Fitting a minibinder to a subtilisin inhibitor domain

A tyrosine, with its broad ring and polar tip, stands out among the valines, leucines and threonines on the strands we are looking at today. It belongs to our target, a subtilisin inhibitor domain-containing protein from Micromonosporaceae.

Here is the target sequence: MRARRVLGALALAGALSLAGAQGAAAGADGVTEFEIYTVNGVKTLTCAPDGGTHPHAKAACAEIDAARGNIAAVPRLPGYGCLDEWDPVLIGVTGTWRGQEVLFSSFESNKGCAAIRHGHIFWY

And here is the starting design, a helical minibinder of 67 residues: MITPEEFLRRMRELYEDYRSSPGSDEDRQEAYRRFRRKLFAIANEVTPNATVSEARELFRVAQAYQA

Modelled complex:
């Protein structure tokens, strides 16, 4: 495999941004940012402030906070069912929640089930 | 326990087997679905023992094959 020289060295420039020096709300306890993986692609998600390429960032962030960063504990979207088909897909999350590493994966029965199993996190 | 490098090696082998499958469109679609299922099962097996960086690479590779 080609070593994907993915840019870890540039993190030093970001250290000069003086995290916590901006007088923002007390939300500088640690970065909350994720990469989210479904059959429909990779999305980025940030929280506090809510953003990234995720189309439902506000809802997903609220759900993740309610579960204290535990992706597995985020409940199924209410009022949704999924078909009983076996065409499995992989979903996943990597990143940090308030500075704490988050790693989640699940092998779901099909893409419809994958989309609704954890609130809005994989709903795209 | 399978490493990210071993995962990628197995994935390349599975992909080559898929590419050499019989030529009918139905047979190739079935071969692709079988390849995808094996890929996802291996990726899901590896993730609990991976670092975040290794898991990120595994997910990117797996996503590339999820057409």

Nothing here is measured in an experiment: every structure and every effect on binding is a computed prediction. Each mutant is made from the running best and compared with it. At the outset that means the starting design, which the model cannot place reliably on the target.

We begin with R36K and E57S, in the binder's second and third helices, and the pair is predicted to weaken binding. One substitution keeps a positive charge, and the other removes a negative one. Neither parent nor mutant has a dependable placement, so there are no contacts to explain the difference.

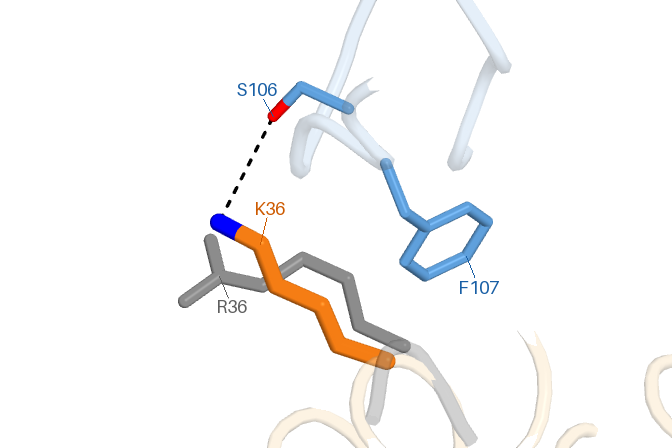
R36K near target S106 and F107, with the old binder laid onto the new pose, the old side chain gray, the new one orange and target residues blue. Only one of the repeated predictions is pictured each time, with dashes for its possible hydrogen bonds; the description keeps to bonds found in a majority of the models.

The next mutant combines A50G, in the loop between those helices, with E57Q, and is predicted to bind worse. Glycine makes a backbone more flexible, and glutamine is a neutral counterpart of glutamate. The binder still finds no settled position, which leaves the cause open.

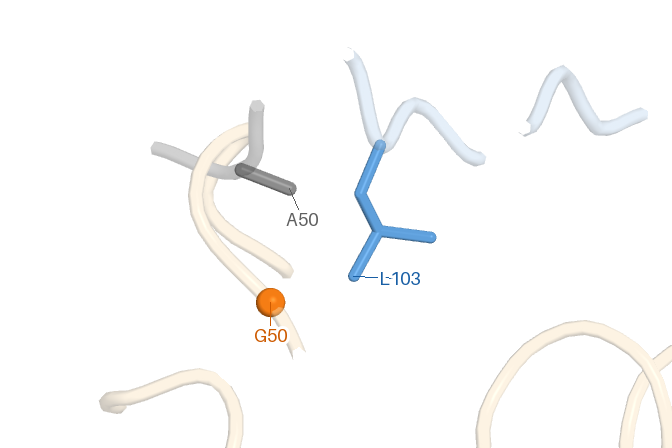
A50G near target L103, with the old binder laid onto the new pose.

With T47D and A50Y, predicted binding is weaker than in the starting design. This mutant puts a charge at the end of the second helix and a large ring in the loop. Again we have no trustworthy interface to read, and the starting design remains the running best.

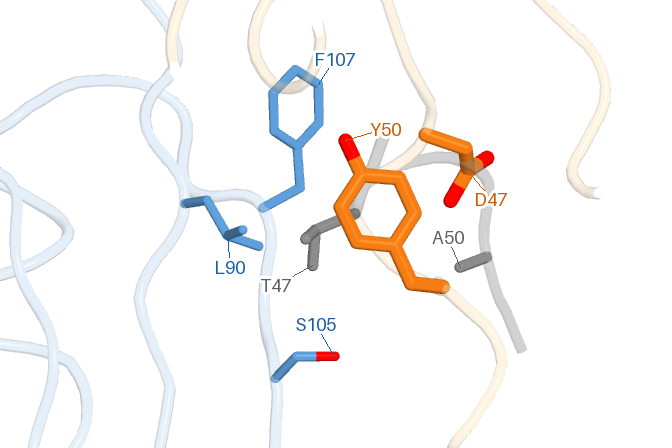
T47D and A50Y near target L90, S105 and F107, with the old binder laid onto the new pose.

Now take N44H in the second helix and Q63L in the third. Together they are predicted to strengthen binding, and a well-defined complex appears where there was none. Binder H44 forms a hydrogen bond with target S105 and rests against S106 and F107. Binder L63 lies against target Y37, our opening tyrosine, and its neighbours T38 and V39.

The chemistry seems apt: histidine offers both a hydrogen-bonding group and a flat ring, while leucine can cover nonpolar surface without burying an amide. We cannot divide the credit, and both substitutions pass into the new running best.

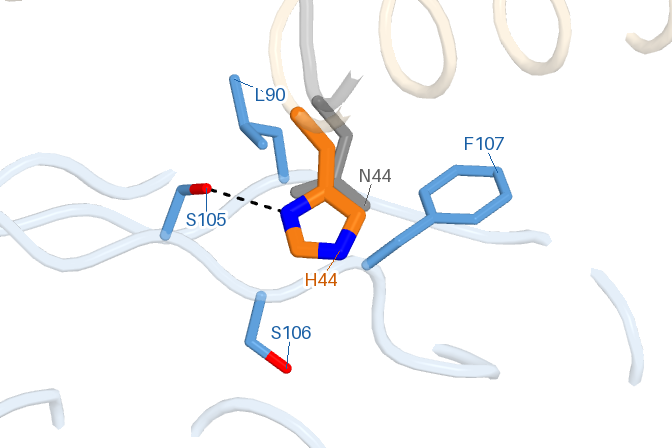
N44H with target L90, S105, S106 and F107.

F59H, alone in the third helix, is predicted to weaken binding. The binder's phenylalanine lies across target Y37, L90, G92, T94, L103 and S105, and with histidine in its place the pose becomes uncertain. Having no side chain, G92 plausibly leaves a hollow for a large nonpolar ring. A smaller, polar ring would fill it less well and be harder to strip of water.

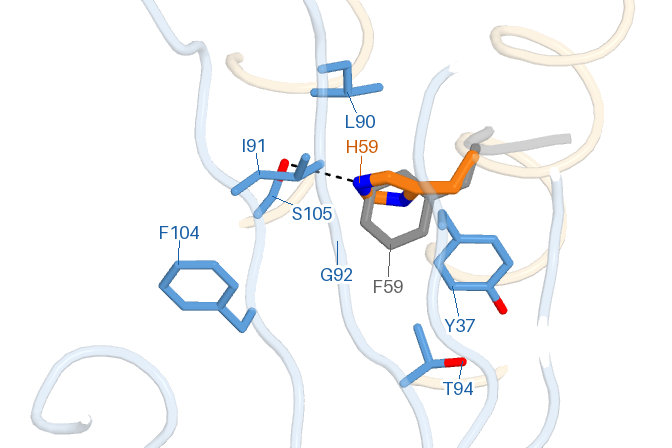
F59H with target Y37, L90, G92, T94 and S105.

The mutant carrying T51E and L63N is predicted to bind worse. Binder T51, in the loop, only grazes target L103, whereas L63 sits against target Y37, T38 and V39. The mutant has no reliable placement. Swapping leucine for a polar amide is a likely cause, though the new charge may contribute.

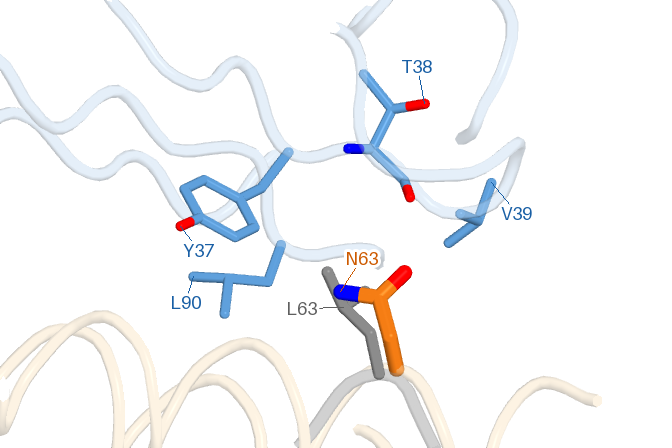
L63N near target Y37, T38, V39 and L90, with the mutant laid onto the earlier design's pose.

Pair T47M with L63S, and the prediction is for much weaker binding. Binder T47 touches target L103 and S105 and hydrogen-bonds to the serine, using a hydroxyl that methionine lacks. At binder position 63, serine offers little to cover target Y37, T38 and V39. Either change could account for the loss of a clear pose.

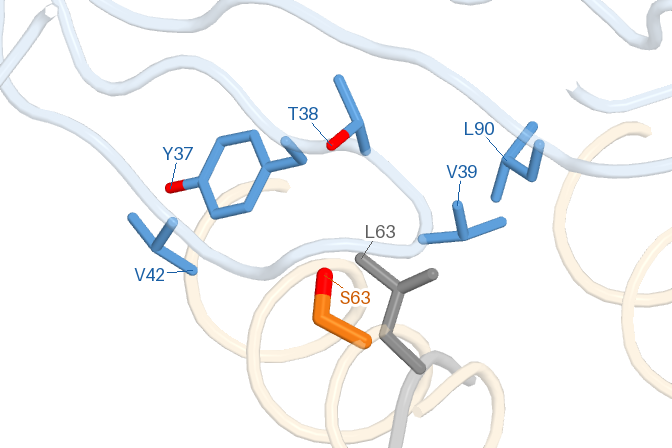
L63S with target Y37, T38, V39 and L90.

F40H and H44D, a turn apart on the second helix, are predicted to weaken binding sharply. In the running best, binder F40 nestles against target V89, L90 and F107, while H44 bonds to S105 and also leans on F107. The mutant no longer docks in a definite way. A polar ring and a carboxylate probably make poor cover for this greasy patch, though we cannot separate their effects.

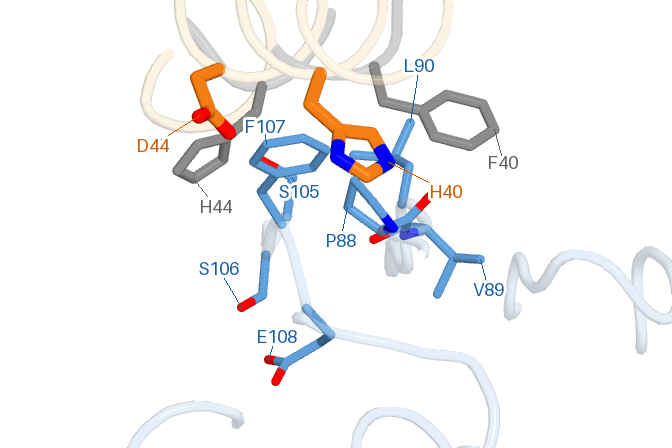
F40H and H44D near target V89, L90, S105, S106 and F107, with the mutant laid onto the earlier design's pose.

Next come F59D and L63M, and this mutant is predicted to bind far worse. Both original binder residues touch target Y37, with F59 also reaching across to L90 and L103; after the change, the placement is unresolved. Methionine keeps position 63 nonpolar, so suspicion falls mainly on the aspartate, a short, charged group replacing a broad ring.

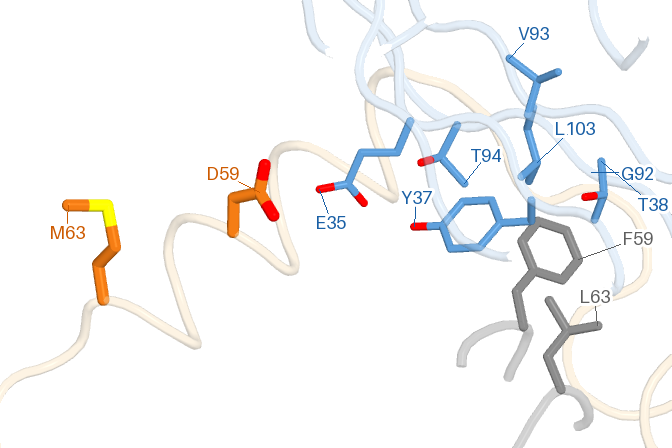
F59D and L63M near target Y37, T38, G92, T94 and L103, with the mutant laid onto the earlier design's pose.

Predicted binding for R33H with R36V is weaker than for the running best. These second-helix arginines sit at the rim, binder R33 just brushing target D87, and R36 brushing V39 and V89. Such light contacts do not explain why the pose becomes unreliable. Losing positive charge near the target's aspartate is one possibility.

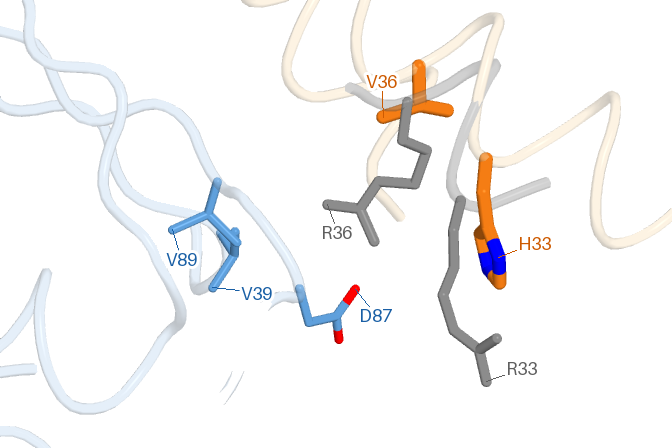
R33H and R36V with target V39, D87 and V89.

On the third helix, R56H together with F59Q is predicted to weaken binding greatly. Binder R56 forms a salt bridge with target E35, which a shorter, mostly neutral histidine is unlikely to keep. Glutamine, meanwhile, removes the ring lying over target L90 and G92. No dependable complex remains, and both losses may matter.

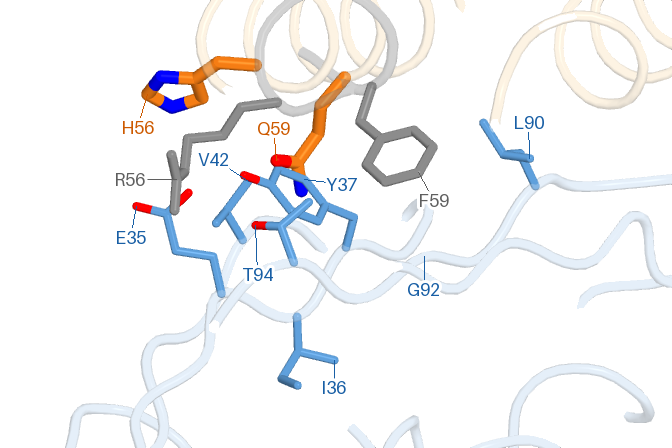
R56H and F59Q near target E35, Y37, L90, G92 and T94, with the mutant laid onto the earlier design's pose.

The single mutant A55Q is predicted to bind much worse. In the running best, this alanine of the binder's third helix sits against target L103; with glutamine, the model cannot settle the binder. We can infer that the helix approaches too closely here to accommodate a longer, polar side chain.

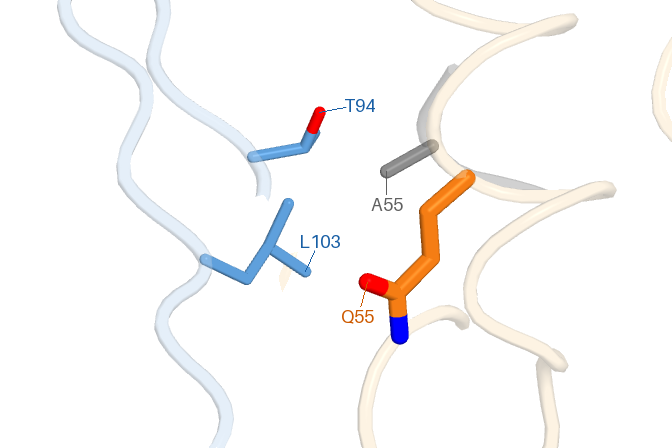
A55Q with target T94 and L103.

S20A and R37Q, in the first and second helices, give a mutant that is predicted to bind better. Binder position 20 has no lasting contact with the target either way, although alanine generally favors a helix. At binder position 37, arginine lies against target P88; glutamine keeps that contact and adds a hydrogen bond to target D87. Binder R33 also gains a salt bridge with D87.

A better fit to this target loop may be the reason, but neither substitution is tested alone. Both join the running best.

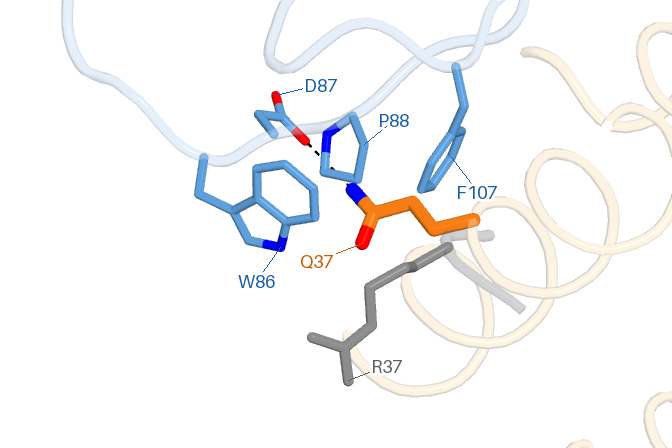
R37Q with target W86, D87, P88 and F107.

Now consider A41L in the second helix and V52I in the third, which together are predicted to strengthen binding. Binder position 41 touches target F107 before and after, but leucine has more nonpolar surface to offer the ring. At binder position 52, valine contacts target T94 and E101, while isoleucine contacts E101 and L103. Fuller hydrophobic packing at one or both places is a reasonable reading, and we carry both forward.

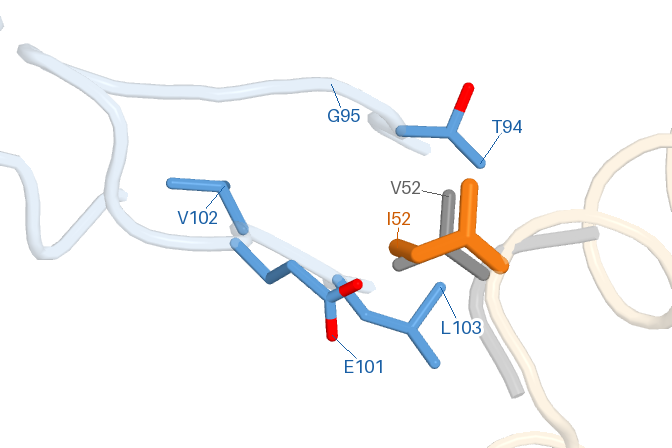
V52I with target T94, G95, E101 and L103.

When R33H is combined with A55N, predicted binding weakens steeply. By now binder R33 only skims target D87, while A55 still sits against target L103. The mutant has no firm placement. The earlier A55Q result points toward the asparagine, another amide in a space that seems sized for a methyl group, though R33H may share the blame.

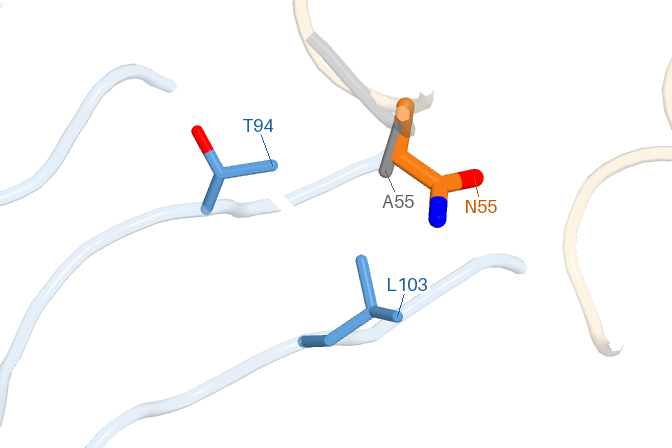
A55N with target T94 and L103.

Q66Y, near the binder's C-terminus, is predicted to strengthen binding. Glutamine makes no persistent contact, but tyrosine lies against target V39, and elsewhere binder I52 picks up contact with target T94. The ring probably extends the nonpolar cover that binder L63 already gives this valine. This substitution earns the credit on its own and enters the running best.

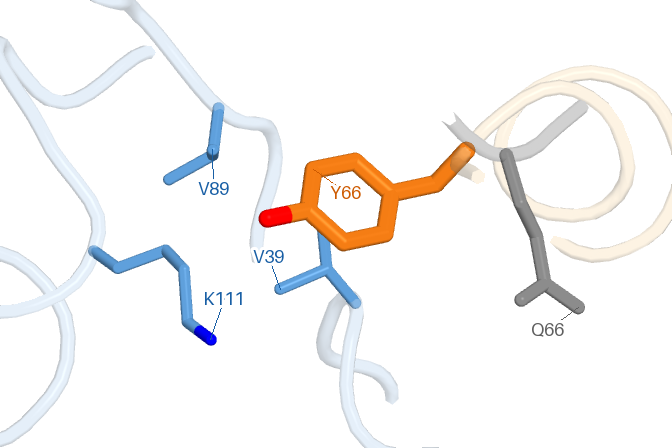
Q66Y near target V39, V89 and K111, with the old binder laid onto the new pose.

A mutant with R36K and F59H is predicted to bind far worse. Binder R36 has only a glancing contact with target D87, whereas F59 still spans the surface from target Y37 to L103. The pose becomes uncertain, as with F59H alone, which suggests that the intervening gains do not make the phenylalanine dispensable. The lysine's share is unknown.

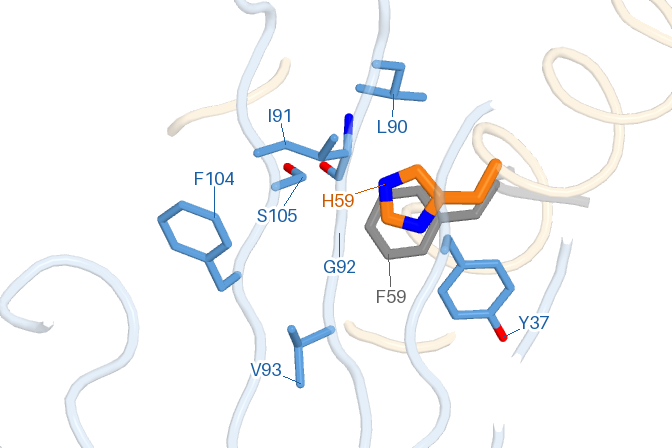
F59H with target Y37, L90, G92 and S105.

F40Y with F59H is predicted to weaken binding by a wide margin. Binder F40 is now tucked against target V39, V89, L90 and F107, and F59 shares L90 with it. The mutant cannot be placed with any assurance. Tyrosine's hydroxyl may be unwelcome among those nonpolar residues, but F59H is harmful by itself, so we cannot judge F40Y separately.

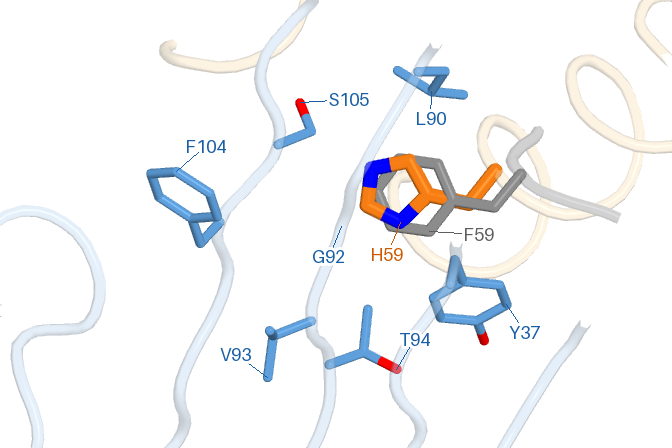
F59H with target Y37, L90, G92, T94 and S105.

The best design overall is therefore the one reached with Q66Y, which also carries S20A, R37Q, A41L, N44H, V52I and Q63L. It is predicted to bind far better than the starting design, with a well-defined modelled interface.

Here is its sequence: MITPEEFLRRMRELYEDYRASPGSDEDRQEAYRRFRQKLFLIAHEVTPNATISEARELFRVALAYYA

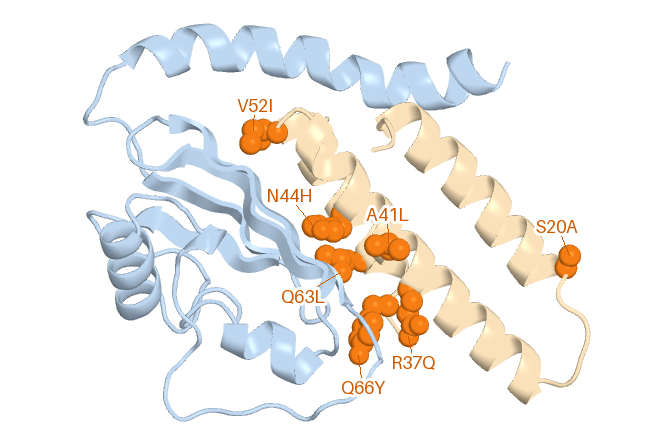
The whole final complex, with the target pale blue, the binder pale orange and side chains that differ from the start as orange spheres.

So what does this target want? The predictions favor a nonpolar face built from the binder's second and third helices. Binder F59 supplies a large hydrophobic ring over target G92, between Y37, L90 and L103, and F40 supplies another against V39, V89, L90 and F107. Around them, the favored design has medium or large nonpolar side chains: binder L41 on target F107, I52 on T94 and L103, L63 on Y37, V39 and L90, and the ring of Y66 on V39. Binder position 55, facing target L103, appears to need something as small as alanine.

Polar groups fit where they have partners. Binder H44 and T47 hydrogen-bond to target S105, and binder R56 and R60 form salt bridges with target E35. Binder Q37 rests on target P88, though its hydrogen bond to D87 does not persist in the final model.

The predictions argue most directly against a polar residue at binder position 59 and a larger, polar one at 55. With less certainty, because those substitutions come in pairs, they also discourage polar replacements for binder F40 and L63, and giving up the hydrogen bonds of H44 and T47 or the charge of R56.